The surface this nanobody covered is a mostly helical patch on a bacterial VapC toxin, a PIN domain ribonuclease, where hydrophobic side chains lie among several lysines. All structures and outcomes here were computed with a structure prediction model, so real binding could differ.

Target sequence: MRYLLDTDTCIYLIKKQSPEIIEHFKSHKISAVAVSIISYFELEYGVRNSDSVRQNKAALNKFIDSIHLIGMDRLAADSSALIRAELKKKGTSIGPYDTFIAGIALSQNLILVSNNIREFERVEGLKIENWLE

Starting nanobody: QVQLVEYGGGSVQAGGYLRLSCVASGSDIGFYDMGWYRQAPGKERELVASITITGNINYADSVKGRFTISRDNAKNTVYLQMNSLKPEDTAVYYCAAEDILDPGYLYWGQGTQVTVSS

The two are predicted to dock like this:
């Protein structure tokens, strides 16, 4: 397992909105790619808030059931707390859900896949790839 | 796009066996749920066996205990071992693939004829 997808990257895949992201995703073994429980929460909320709940739920389930889902454990929580405290001291805080996703990635030494480079660059030691390009 | 080609069809007497292969190209089947379907003359196409990317397998009741589906992702190939064949198994057999990113849409092979004589 090598990559953690952020929420927006999952949306690009599920909605097939970027051939570039699809090509990157399919260039790896599916076992090398994971999604966090935080991104699942955001995706599930988005489905429940949509006009086509049944159809969107089916698409989300097919995607999530096919990929490794990483929960929030104590090590991820410790890393997230450190990130949040360090960024607050610098006055460069990022969103709370992004903080948890970054903490999960750091705690498991995963490469975060995100197009939100400017936000996640603030996190020391985080490896980031942008598959949009 | 994934492209599928079936091999191994033919004629056999009842009680015999055949092994079908479905060779995929253009995409890695590691991203696809795979299945075998069949269509006898004058009948609708029906699911025979399916295998997901996580290894979950389902069989039609009419073939349970006689047919075995398997996949070899390294060879980009799906198999159907058909034992204890009956004349009722006579059909064109189709390989099908469902992309995990496009649920509900099936890619099809061109089919291979299986004929079981009494």
């Amino acid at each position: 397992m090598r990559y953690l997808l952020d929420t927006d990257t999952c949306i690009y895949l599920i909605k097939k909105q970027s051939p570039e992201i699809i090509e990157h995703f399919k260039s790896h073994k599916i076992s090398a790619v994971a999604v966090s429980i935080i991104s699942y929460f955001e995706l599930e909320y988005g489905v429940r808030n949509s006009d086509s709940v049944r159809q969107n739920k089916a698409a989300l389930n097919k995607f999530i059931d096919s990929i490794h889902l990483i929960g929030m454990d104590r090590l991820a929580a410790d890393s997230s707390a450190l990130i949040r405290a360090e960024l607050k001291k610098k006055g460069t805080s990022i969103g709370p859900y992004d903080t948890f996703i970054a903490g999960i990635a750091l705690s498991q030494n995963l490469i975060l896949v995100s197009n939100n480079i400017r936000e996640f660059e603030r996190v020391e030691g985080l490896k980031i790839e942008n598959w949009l390009e | 796009q994934v492209q599928l080609v079936e091999y191994g069809g033919g004629s056999v007497q009842a009680g015999g066996y055949l092994r079908l292969s479905c060779v995929a190209s253009g995409s890695d089947i590691g991203f696809y749920d795979m299945g075998w379907y069949r269509q006898a003359p004058g009948k609708e196409r029906e699911l025979v066996a399916s295998i997901t990317i996580t290894g979950n397998i389902n069989y039609a009741d009419s073939v349970k205990g006689r047919f075995t589906i398997s996949r070899d992702n390294a060879k980009n190939t799906v198999y159907l071992q058909m034992n204890s064949l009956k004349p009722e198994d006579t059909a064109v057999y189709y390989c099908a693939a469902e992309d995990i990113l496009d649920p509900g849409y099936l890619y099809w092979g061109q089919g291979t004829q299986v004929t079981v004589s009494s």

Numbering is sequential along each chain and follows no antibody scheme. At the start, binder F31, I53, I100 and L101 covered a patch formed by target L13, I22, F25, I30, F63 and S66. Around it, binder D33 and E98 formed salt bridges with target K62, D99 with K26, and D102 with K16. Each mutant was made from the template, meaning the best design so far, and compared with it.

## Mutant 1: I100L

With I100L in CDR3, the ranking hardly moved. Leucine kept the isoleucine's contacts with target F25 and S66 and also reached F63, while binder I53 lost its contact with S66. This looked like an even trade between similar hydrophobic side chains, and the starting design remained the template.

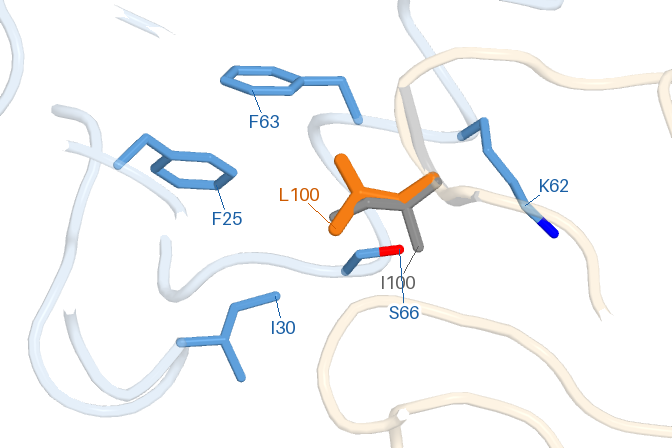
I100L is shown with the old side chain in gray, the new one in orange, and target residues, including F25, F63 and S66, in blue. Each close-up shows one of several predicted models, with close polar atoms joined by dashes; a bond that most other predictions lack is treated as absent in the text.

## Mutant 2: D33N

Predicted affinity fell sharply with D33N in CDR1. The aspartate had formed a salt bridge with target K62, and the mutant could not be placed on the target with confidence. Asparagine is nearly the same size but neutral, so the lost charge was the likely cause.

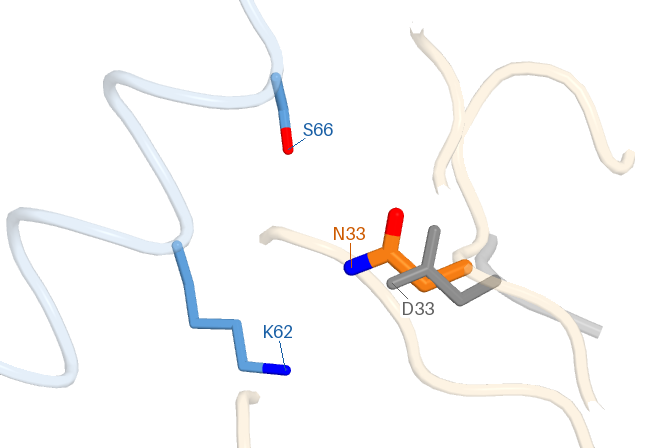
D33N is shown beside target K62 and S66.

## Mutant 3: G30D + D33G + L101D

The combination G30D + D33G + L101D ranked far worse. In the template, G30 only grazed target I30, D33 paired with target K62, and L101 lay against target L13, I22, F25 and F63. No reliable pose emerged for the mutant. Removing a salt bridge and putting a carboxylate against hydrophobic residues could each have hurt, but their effects were not separated.

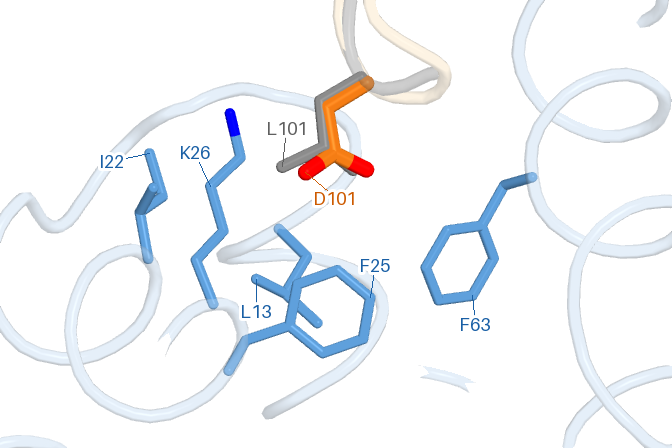
L101D is laid onto the template's pose, among target L13, I22, F25 and F63.

## Mutant 4: P103Y

P103Y in CDR3 left predicted affinity about level. Proline had rested against target K62, whereas tyrosine lay on A58 and A59. Binder T54 also gained contact with target S66, and binder I100 with F63. These added contacts brought no clear benefit, and the change was not kept.

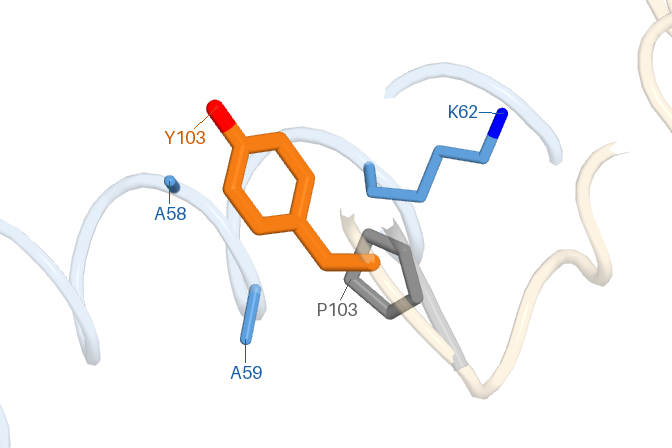
P103Y is shown with target A58, A59 and K62.

## Mutant 5: Y32R

Y32R in CDR1 was far inferior by the score. The tyrosine had only brushed target K26, yet the arginine mutant had no dependable pose. The contacts did not explain this. Perhaps the ring supported the loop, or a positive charge was unwelcome near the target's lysines.

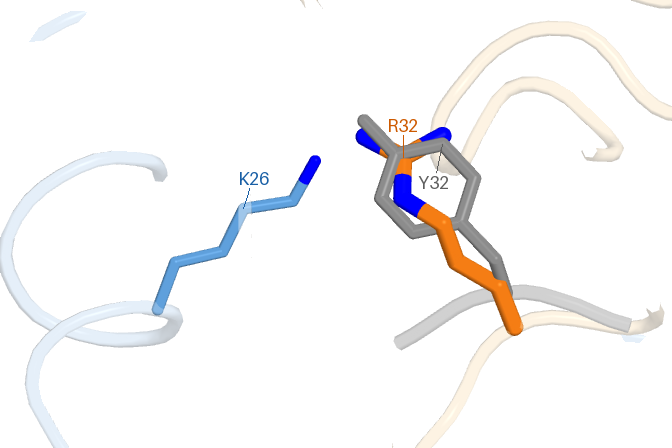
Y32R is overlaid on the template's pose beside target K26.

## Mutant 6: F31N + D33S + P103D

F31N + D33S + P103D brought a large fall in predicted affinity. Binder F31 had nestled against target F25, K26 and I30, while D33 and P103 both engaged target K62. The mutant's placement was too uncertain to read new contacts. Losing the charge at 33 might have been enough, judging from D33N, so the cost of the other changes remained unknown.

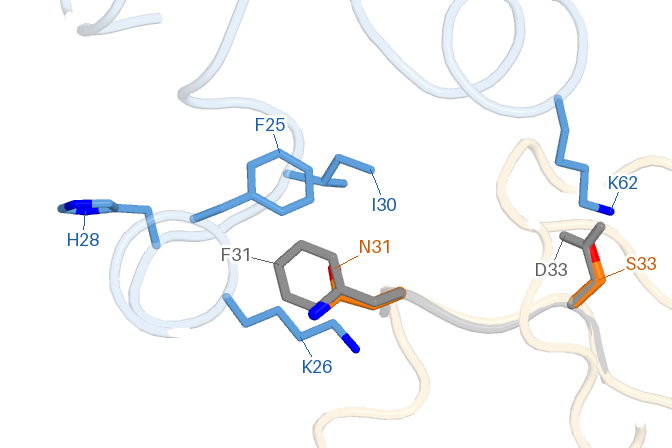
F31N and D33S are laid onto the template's pose near target F25, K26, I30 and K62.

## Mutant 7: F31L + I100V + L101M

The mutant carrying F31L + I100V + L101M ranked much worse. All three original residues had touched target F25 and its surroundings, and the model found no convincing arrangement for their replacements. Since these were all still hydrophobic, shape and size probably mattered at one or more of the positions.

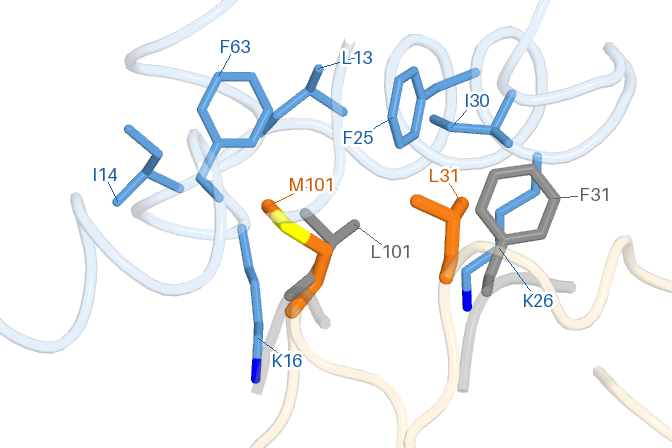
L101M and F31L are shown with target L13, F25, I30 and F63.

## Mutant 8: T54R

Predicted affinity rose with T54R in CDR2. Threonine had made only marginal contact with target D65, whereas arginine lay against S66, and binder I100 gained contact with target F63. The longer side chain probably reached this edge of the site more easily. Although D65 is acidic, no salt bridge to it appeared. This mutant became the template.

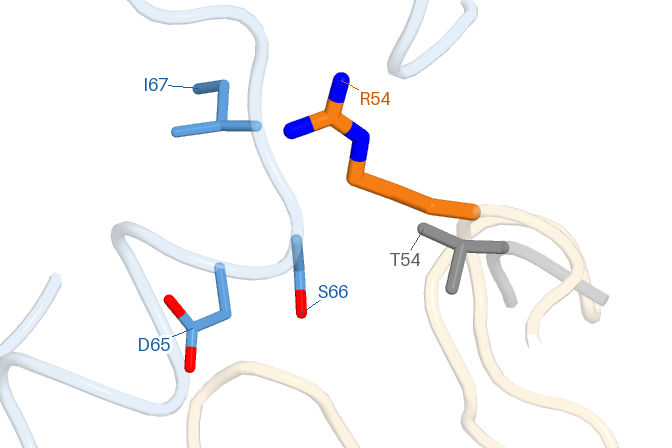
T54R is shown next to target D65, S66 and I67.

## Mutant 9: F31N + L101G + D102S

By the score, F31N + L101G + D102S was greatly inferior to the new template. It removed the aromatic ring from target F25 and I30, the leucine from the hollow around L13 and F63, and the acidic partner of K16. No trustworthy pose remained, plausibly because packing and charge pairing were lost together.

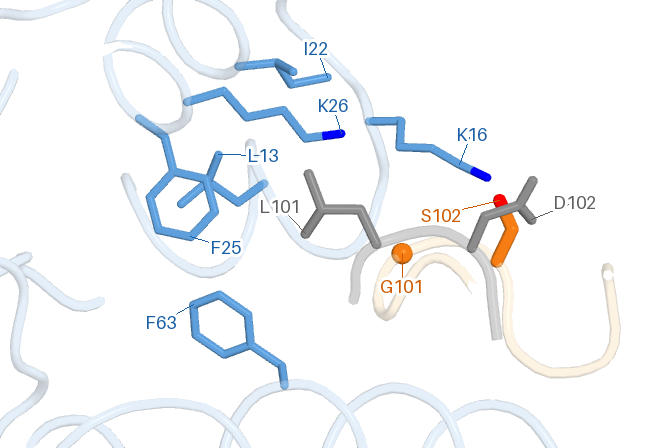
L101G and D102S are overlaid on the template's pose with target L13, K16, I22, F25 and F63.

## Mutant 10: N58K + I100M + D102E

N58K + I100M + D102E ranked better. Methionine kept the contacts with target F25, F63 and S66 and added I30, while glutamate preserved the salt bridge to target K16. Binder position 58, in CDR2, had no consistent contact before or after. Elsewhere, binder D28 paired with target K29 and binder R54 hydrogen bonded to H68, though L101 lost contact with F25.

The flexible methionine may have fitted the hydrophobic patch more fully, but no change was tested alone. All three were carried into the template.

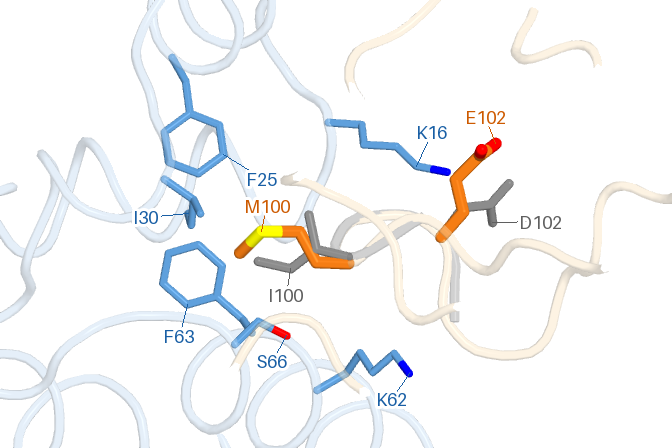
I100M and D102E are shown with target K16, F25, I30, F63 and S66.

## Mutant 11: R54G

With R54G, predicted affinity fell. Arginine had lain along target S66 and H68, hydrogen bonding to H68 and the backbone of I67. Glycine made no lasting contact, and the bridge from binder D28 to target K29 also disappeared. This supported the idea that a long polar side chain was useful here, and R54 stayed.

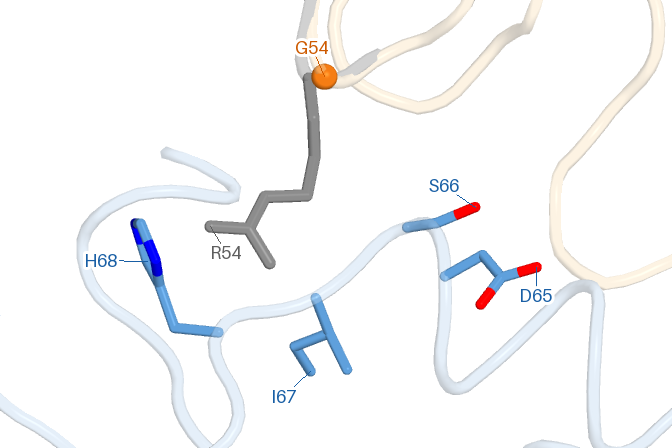
R54G is shown beside target D65, S66, I67 and H68.

## Mutant 12: D28N + R54S + M100L

D28N + R54S + M100L ranked far below the template. N28 in CDR1 lost the salt bridge to target K29, and S54 replaced the arginine's contacts with a hydrogen bond to the backbone of target D65. L100 still touched target F25, F63 and S66 but no longer I30. Binder E102 gained packing against target K16, which evidently did not make up for the combined losses.

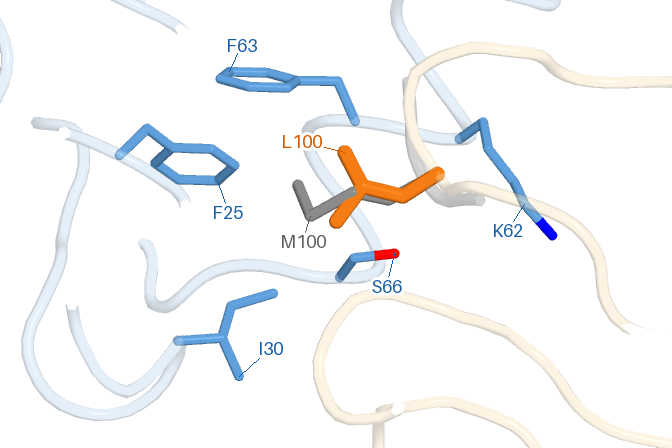
M100L is shown among target F25, I30, F63 and S66.

## Mutant 13: D28N + G30E + R54S

D28N + G30E + R54S roughly tied with the template, which was retained. N28 and S54 behaved as in the previous mutant, while E30 lay against target K29 and I30 and hydrogen bonded to the I30 backbone, where glycine had hardly made contact. These new interactions may have offset the losses. Keeping M100 could also explain the gap between the two mutants, and the comparison could not distinguish these readings.

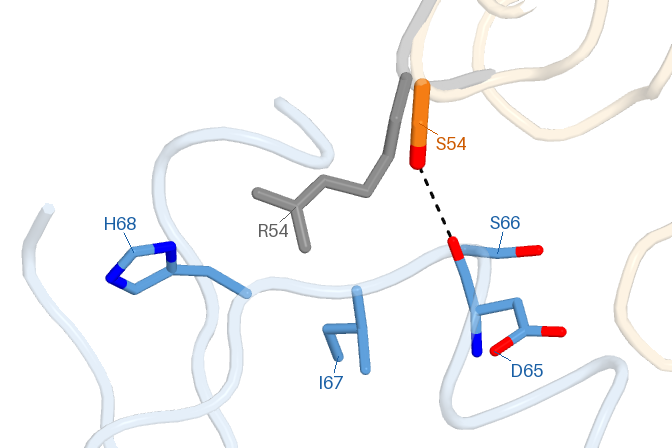
R54S is shown with target D65, S66, I67 and H68.

## Mutant 14: Y105L

Y105L in CDR3 was superior by the score and became the template. Neither tyrosine nor leucine touched the target consistently, so direct contacts offered no explanation. An effect on the shape of the loop was one possibility.

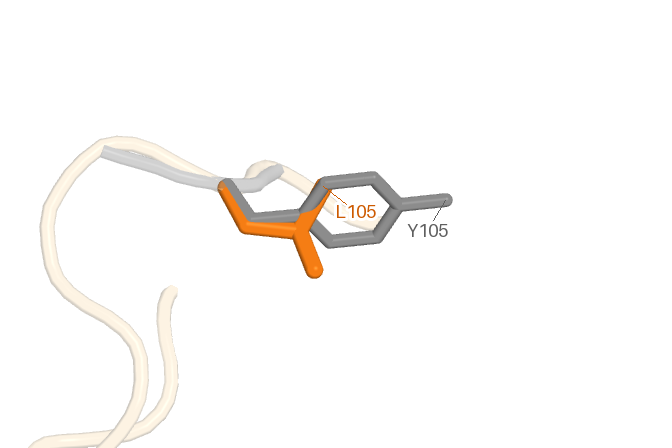
Y105L is shown with no target residue close enough to be drawn.

## Mutant 15: L101Y

Predicted affinity fell steeply with L101Y in CDR3. Leucine had fitted among target L13, I22 and F63, and the tyrosine mutant could not be positioned reliably. Its larger, rigid ring and polar hydroxyl probably suited this hollow poorly, and leucine was kept.

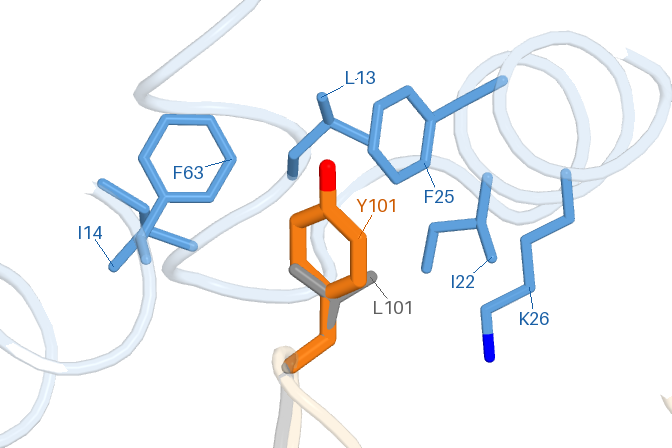
L101Y is laid onto the template's pose among target L13, I22, F25 and F63.

## What this target wants from a binder

The best design carried T54R + N58K + I100M + D102E + Y105L. It ranked far better than the start, and its interface was predicted with moderate confidence.

Final nanobody: QVQLVEYGGGSVQAGGYLRLSCVASGSDIGFYDMGWYRQAPGKERELVASITIRGNIKYADSVKGRFTISRDNAKNTVYLQMNSLKPEDTAVYYCAAEDMLEPGLLYWGQGTQVTVSS

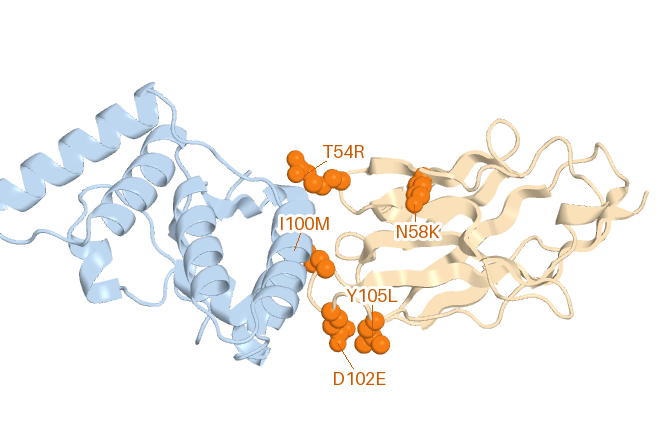
The final complex is shown with the target in pale blue, the binder in pale orange, and side chains that differ from the start as orange spheres.

The predictions favored a closely fitted hydrophobic center: binder F31 on target F25 and I30, I53 on I30 and S66, M100 across F25, I30, F63 and S66, and L101 among L13, I22 and F63. Position 100 accepted isoleucine or leucine about equally early on, and methionine came in as part of a better combination. Every mutant that replaced L101 ranked far worse, though only tyrosine was tested alone.

Around that center, they favored acidic side chains facing the target's lysines, most clearly binder D33 against K62. The bridges from binder E98 to K62 and D99 to K26 were also in the final model but went untested. At binder position 54, arginine, resting on target S66, did better than threonine or glycine, and away from the interface leucine outranked tyrosine at 105. The salt bridges to target K16 and K29 and the hydrogen bond to H68 were not part of the final interface, so they deserve less weight.

The predictions argued against neutralizing binder D33, putting arginine at 32 or tyrosine at 101, and replacing several of the central hydrophobic residues at once.